# Nanobody mutations against a DUF1801 domain-containing protein

The target was a DUF1801 domain-containing protein from a Euryarchaeota archaeon.

Target sequence: MKNDKFVFLWSQIVELVKLECEGLNIIREQPGDLRIETLEGRPFVTIRIQRRHVGVYLLPLYYHQHLITKYIDELRKGKTTLYFTQNTNVDEVEIRNLIQNCRTMIGRY

Starting nanobody, numbered sequentially along the chain: DVQLVESGGGLVNPGGSLRLSCAASGRTESIYAMGWFRQAPGKEREFVVAIRWNGNTSDAVSLEGRFTISRDNAKNTVYLQINSLRPEDTAVYYCASTDLNYDPEFFEEDLADYWGQGTLVTVSS

Folding the sequences together gives this model.
Amino acid sequence: MKNDKFVFLWSQIVELVKLECEGLNIIREQPGDLRIETLEGRPFVTIRIQRRHVGVYLLPLYYHQHLITKYIDELRKGKTTLYFTQNTNVDEVEIRNLIQNCRTMIGRY
Amino acid sequence: DVQLVESGGGLVNPGGSLRLSCAASGRTESIYAMGWFRQAPGKEREFVVAIRWNGNTSDAVSLEGRFTISRDNAKNTVYLQINSLRPEDTAVYYCASTDLNYDPEFFEEDLADYWGQGTLVTVSS
């Protein structure tokens, strides 16, 4: 784990994301690194502690940019990466809705 | 796990060209992107070029136009072509891979999951 000061932020985001990933395949789950795939083995979401942020990596967003709200766009770096820091306001509804919407794209990315 | 092995380093004259290779083995189906980093003596390791493993080569992102990455899917190998070599290109060149689903534009050192041992490129002055 690259920076353990992010453990609580990472855990908070993991909790929100996992609520929406029931039935998907968790292929790695360890402190600071959660990786989830579709049942077909396609990458879906990764949540990882980095040195200066918690990264959320969503492959569906690469193909489906229309899912991005203003809140999500302010967190985005590139097409698929969301950056969370200690100063980030974690909006639980926005995050859960994003994951739900990405889930509807399974089979279409 | 993934194992990465670099080759092709050596001593070259300024203005010359060199092609480095990085062969991947093990769980190569998990690779999302591969790239090259370099570390000159007394400097921090820096990004050179990256490409998404299962995407088009047009998705490649590089430090500058003298560095080109290509991929041979049949051999699970990526190549770094370095043109117009300069003494400041002298460095140990490292291959790295990541299983993270990201845009290659943001392939930072911290995103790498696996590293090769490095291959030395020396450009004479």

All structures and binding effects were computed rather than measured, so each should be read as a prediction.

1. Where N101Y was made in the binder's CDR3, predicted affinity was preserved. N101 had only grazed target P43 and L59, while tyrosine packed against L59. The added contact brought no clear gain, and the starting design remained the baseline.

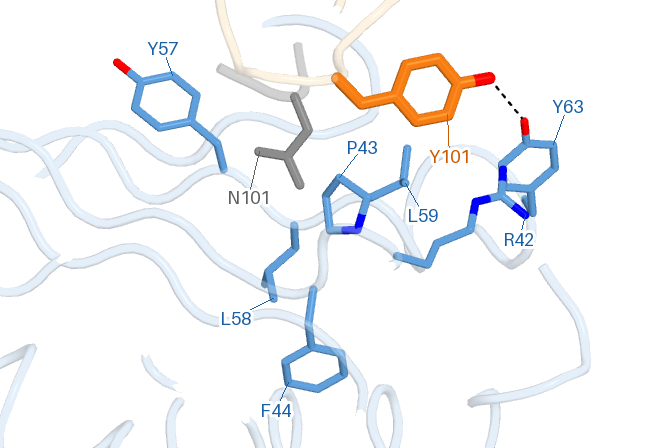
N101Y near target P43 and L59, with the old side chain gray, the new one orange and target residues blue. Here and below, any dashes link polar atoms that lie close in one sampled model; the text follows the consensus of the predictions, so the two can differ.

2. The combination of R52I, E108R and L111R hurt predicted binding. In the baseline, binder R52 brushed target Y62, E108 hydrogen-bonded to target Y83, and L111 lay against target Y57. The candidate could not be placed reliably. Two new arginines may have suited this basic surface poorly, although no mutation was isolated.

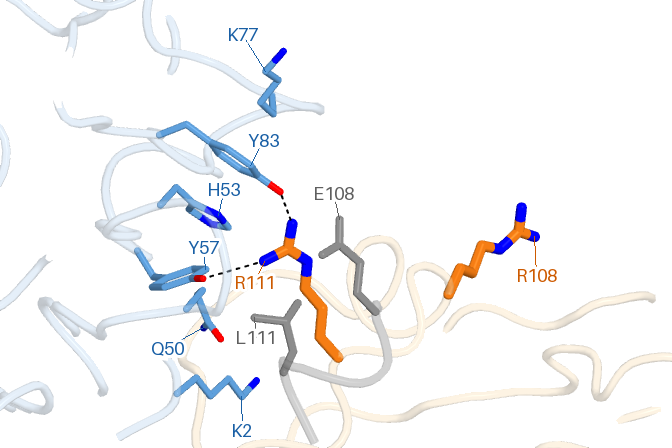
L111R and E108R with target K2, Y57, K77 and Y83.

3. The modelled interface for D59F, D99K and F106I was worse than the baseline's. Binder D59 had no stable partner, D99 lightly touched target R35, and F106 rested on target G78. No dependable pose emerged, so repulsion between the new lysine and target R35 was only one possible cause.

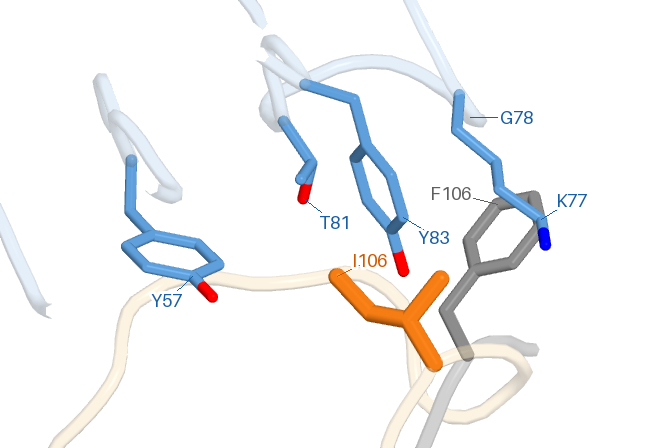
F106I laid onto the baseline pose, beside target K77, G78 and Y83.

4. Relative to the baseline, L111K lowered predicted affinity. Leucine had packed against target Y57, and the lysine candidate had no well-defined pose. A charged side chain probably made a poor substitute for that nonpolar contact.

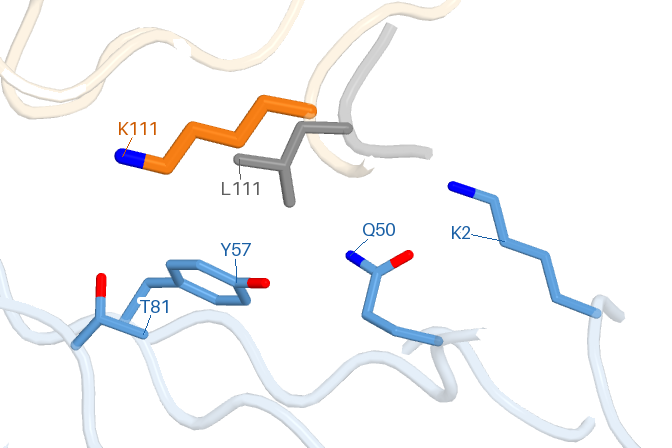
L111K among target K2, Q50, Y57 and T81.

5. According to the prediction, D59Y, D99S and N101L made the binder worse at holding the target. Of the replaced residues, only D99 and N101 had made even light contact, the first with target R35 and the second with target P43 and L59. The new pose was uncertain, and the contacts did not explain the decline.

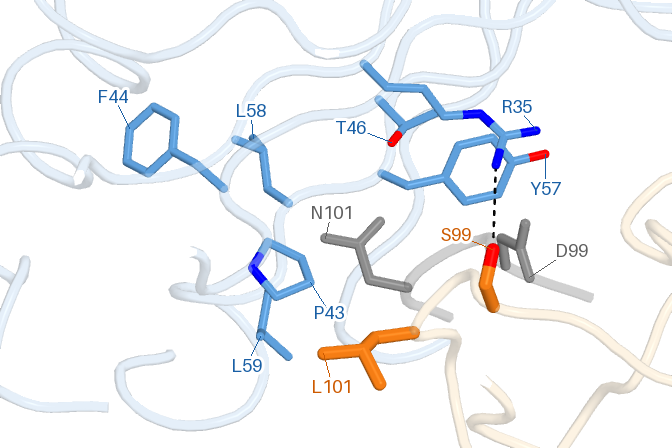
N101L and D99S near target R35, P43 and L59.

6. With L111F, predicted binding weakened, and the binder could not be positioned with confidence. Phenylalanine was nonpolar like the leucine that had met target Y57, yet it fell short, as lysine had. This suggested that size and shape mattered at this position.

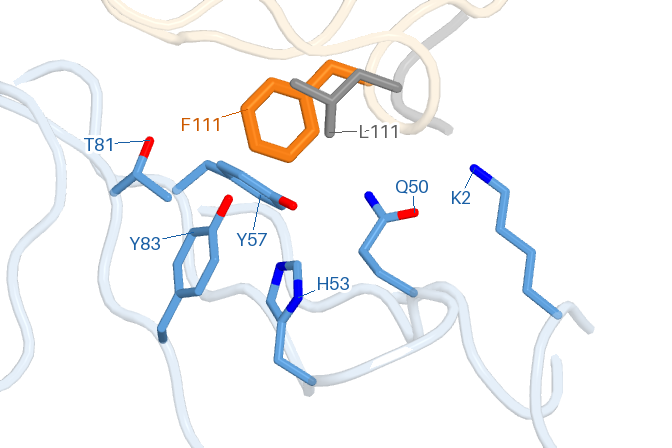
L111F with target Q50, H53, Y57 and Y83.

7. Where L100I was made, expected affinity was unchanged. Leucine had contacted target T46 and R48, and isoleucine kept the R48 contact. The position appeared to tolerate a differently branched aliphatic side chain, but the mutation was not carried forward.

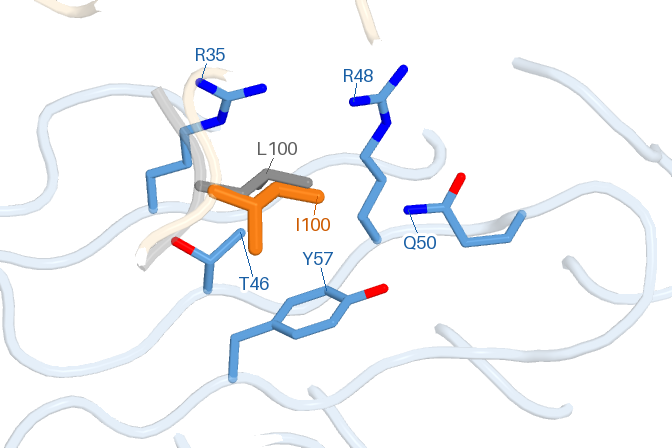
L100I beside target T46, R48 and Y57.

8. The Y32V mutation in CDR1 was neutral for predicted binding. Neither residue touched the target consistently. Elsewhere, binder D99 gained a backbone hydrogen bond to target R35, and binder D103 settled against target G78 and K79. These contacts gave no net benefit, and the baseline stood.

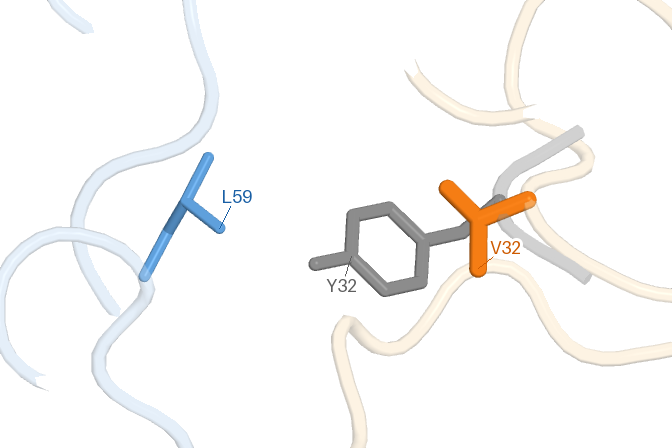
Y32V shown with target L59.

9. The computed interface for N101W, D103W and D110W was poorer than the baseline's. N101 had skimmed target P43 and L59, D103 had skimmed target K79 and T80, and the D110 backbone had hydrogen-bonded to target K2. The candidate lacked a reliable pose. Either the bulk of three tryptophans or the loss of two acids could have been responsible.

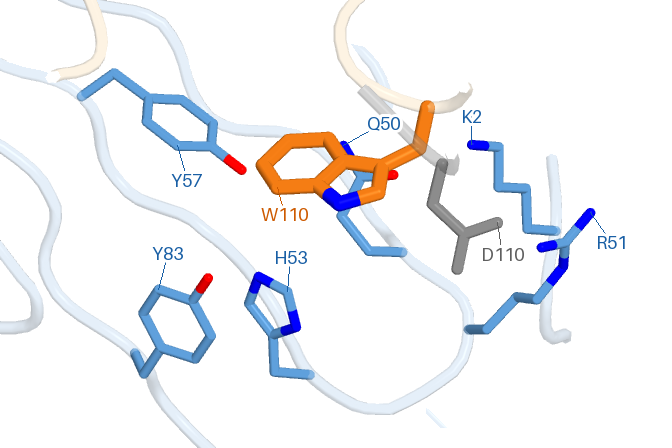
D110W near target K2, Q50 and R51.

10. Together, D99E, L100F and F106Y kept predicted affinity at baseline. Where D99 had scarcely reached target R35, the longer glutamate formed salt bridges with target R28 and R35. F100 packed against target R35 and T46 instead of T46 and R48, and binder E105 engaged target Y62. However, Y106 lost the contact with target G78. Gains and losses may have cancelled, and the candidate was not retained.

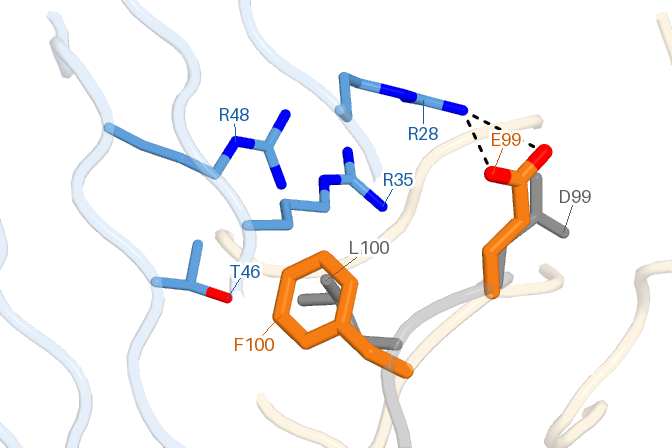
L100F and D99E with target R28, R35, T46 and R48, the old binder laid onto the new pose.

11. According to the prediction, D99E, L100V and N101L made the binder better at holding the target. E99 again bridged target R28 and R35, and added packing and a backbone hydrogen bond with R35. The smaller V100 lay against target T46 and Y57 rather than T46 and R48, while L101 had no persistent contact. Binder Y32 and Y102 gained packing with target P43 and T80, respectively, and binder R52 hydrogen-bonded to target Y63. Glutamate's reach plausibly helped, but D99E had also appeared in neutral candidate 10, so the gain could be assigned only to the set. All three mutations entered the new baseline.

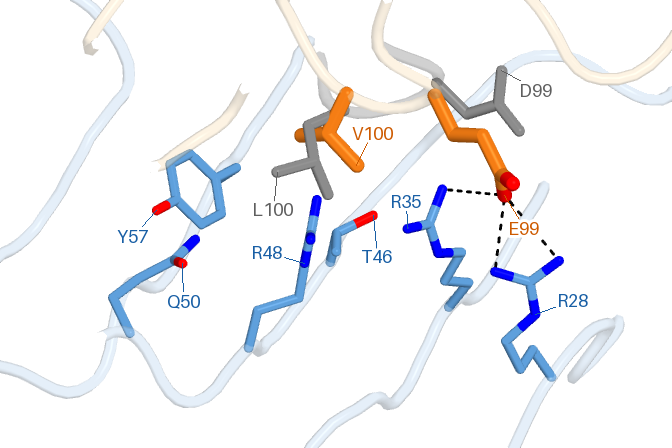
L100V and D99E among target R28, R35, T46, R48 and Y57.

12. With N56D, Y102G and L111I, modelled binding weakened. Y102 had packed against target P43, Y57, L58, L59 and T80 and hydrogen-bonded to target T46, whereas glycine only grazed target Y57, T80 and T81. I111 kept the contact with target Y57, and binder position 56 remained unengaged. The pose shifted, bringing L101 against target L59 but breaking the contacts of binder R52, P104 and E108 with target Y63, Y62 and Y83, respectively. Loss of the aromatic ring seemed the likeliest cause.

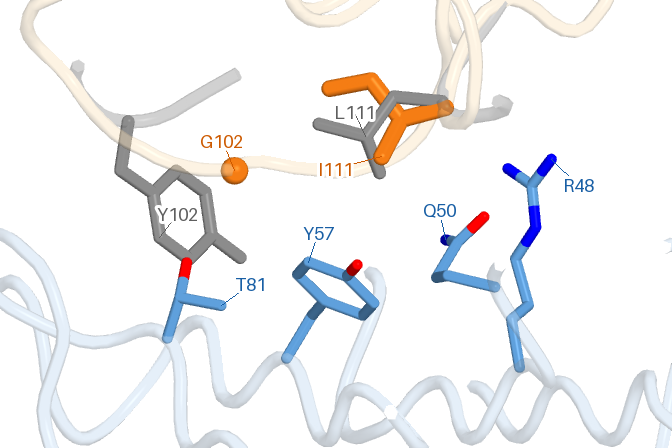
Y102G and L111I with target Q50, Y57 and T81, the old binder laid onto the new pose.

13. Where Y102G was made alone, predicted affinity fell sharply. No trustworthy pose remained, which suggested that the ring's packing around target Y57, L58 and L59 anchored CDR3. Glycine may also have loosened the loop. The contacts did not explain why the loss was milder in candidate 12.

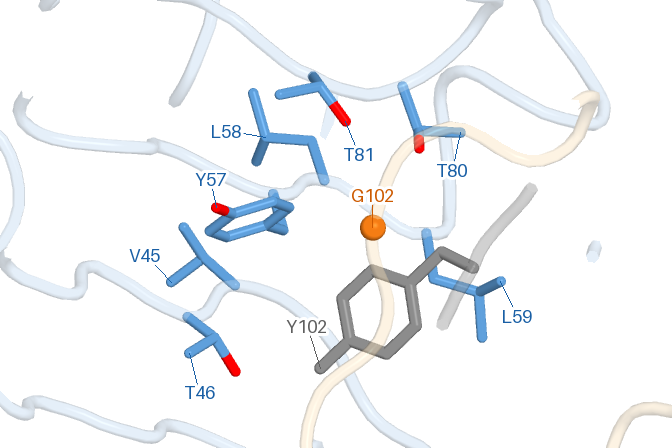
Y102G laid onto the baseline pose, with target T46, Y57, L58, L59 and T80.

14. The R52N mutation in the binder's CDR2 greatly helped predicted binding. Arginine had lain against target Y62 and hydrogen-bonded to target Y63, while asparagine hydrogen-bonded to Y62. The neighbouring binder W53 now packed against target L59, Y62 and Y63, so the shorter, neutral residue probably let the tryptophan reach this helical patch. That apparently outweighed Y102 losing target P43 and T46, and P104 losing target Y62. R52N was added to the baseline.

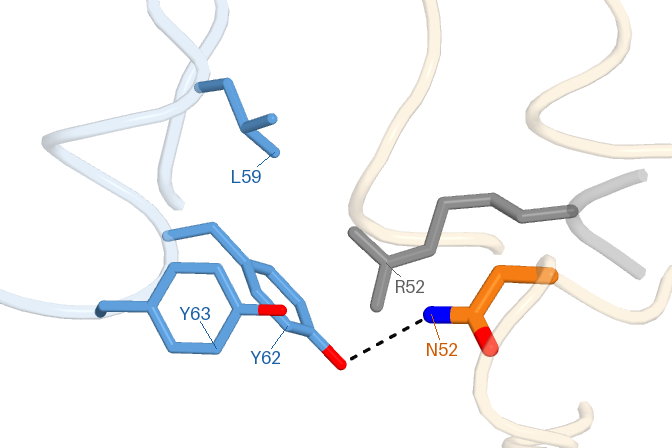
Binder R52N beside target L59, Y62 and Y63.

15. The predicted interface for N54R, D110N and D113V was far worse than the baseline's. In the baseline, D110 formed salt bridges with target K2 and R51, and D113 formed one with target R48. Their neutral replacements made only glancing contacts, and binder E99 lost its own bridge to R48. R54 hydrogen-bonded to target Y63, which N54 had merely brushed, and binder Y32 and D103 gained contacts, but these seemingly could not replace the charge pairs.

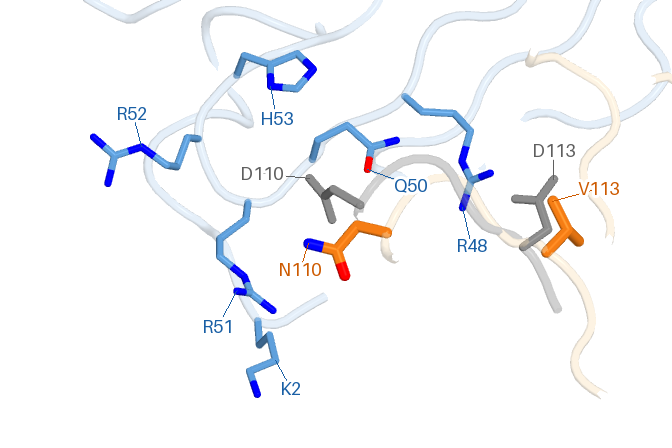
D110N and D113V with target K2, R48, Q50 and R51.

16. Against the same baseline, Y32L, N54K and D110I lowered expected affinity substantially. L32 still met target P43, and K54 packed against target Y62. I110 gave up the polar bonds to target K2 and R51 for packing against target Y57. The binder shifted, gaining bonds from D103 to target T80 and from E109 to target K77, but losing those from E99 to target R48 and from E108 to target Y83. This again pointed to a need for D110, without isolating it.

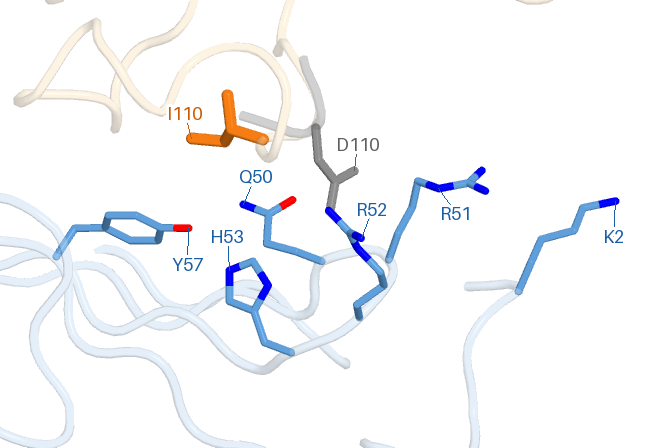
D110I near target K2, Q50, R51 and Y57.

17. According to the prediction, Y102D, F106T and D110E made the binder much worse at holding the target. D102 hydrogen-bonded to target K79, T80 and T81 but lacked tyrosine's packing against target Y57, L58 and L59. T106 hardly reached target K77 and G78, where phenylalanine had rested. E110 kept its charge yet lost the salt bridges to target K2 and R51, suggesting that length mattered too. The bonds from N52 to target Y62 and from E99 to target R48 also disappeared, and the new polar contacts apparently did not compensate.

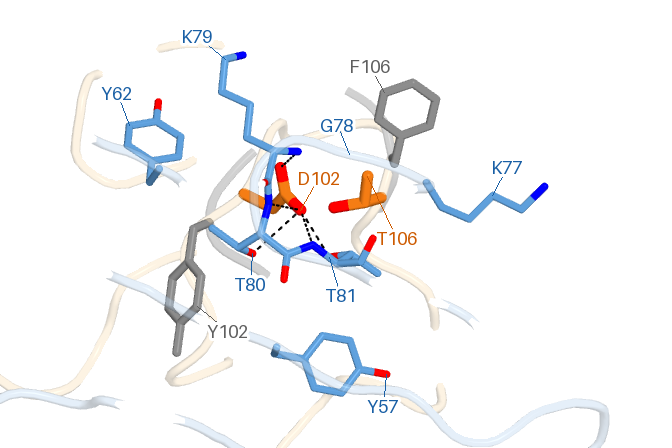
Y102D and F106T with target Y57, K77, G78, K79, T80 and T81.

The best design was candidate 14, which carried R52N, D99E, L100V and N101L. Its interface was modelled with confidence, and it was predicted to bind far better than the starting nanobody.

Final sequence: DVQLVESGGGLVNPGGSLRLSCAASGRTESIYAMGWFRQAPGKEREFVVAINWNGNTSDAVSLEGRFTISRDNAKNTVYLQINSLRPEDTAVYYCASTEVLYDPEFFEEDLADYWGQGTLVTVSS

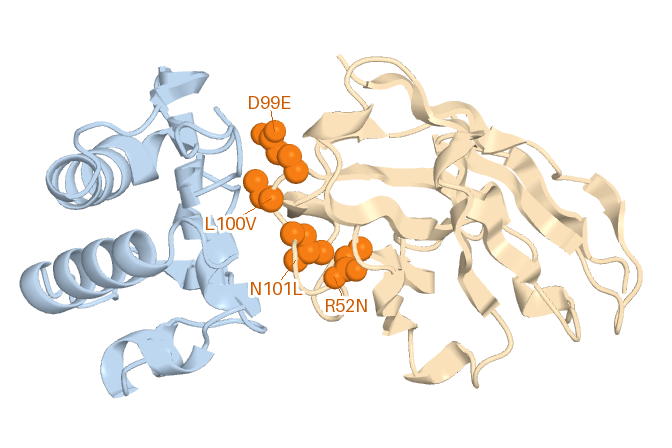
The final complex, with the target pale blue, the binder pale orange and side chains that differ from the start as orange spheres.

Overall, the predictions favored an acidic CDR3 facing the target's basic residues: glutamate at 99 for target R28, R35 and R48, glutamate at 108 for target K77 and Y83, aspartate at 110 for target K2 and R51, and aspartate at 113 for target R48. They also favored nonpolar packing, with V100 against target T46 and Y57, the ring of Y102 against target Y57 to L59, F106 against target K77 and G78, and L111 against target Y57. In CDR2, they favored a short, neutral asparagine at 52, with W53 covering target L59, Y62 and Y63.

Single mutations supported the preferences at binder positions 52, 102 and 111, while the others rested on contacts and combined mutations. The predictions argued against removing the ring at 102, placing lysine or phenylalanine at 111, and combinations that replaced D110 or stripped negative charge from CDR3.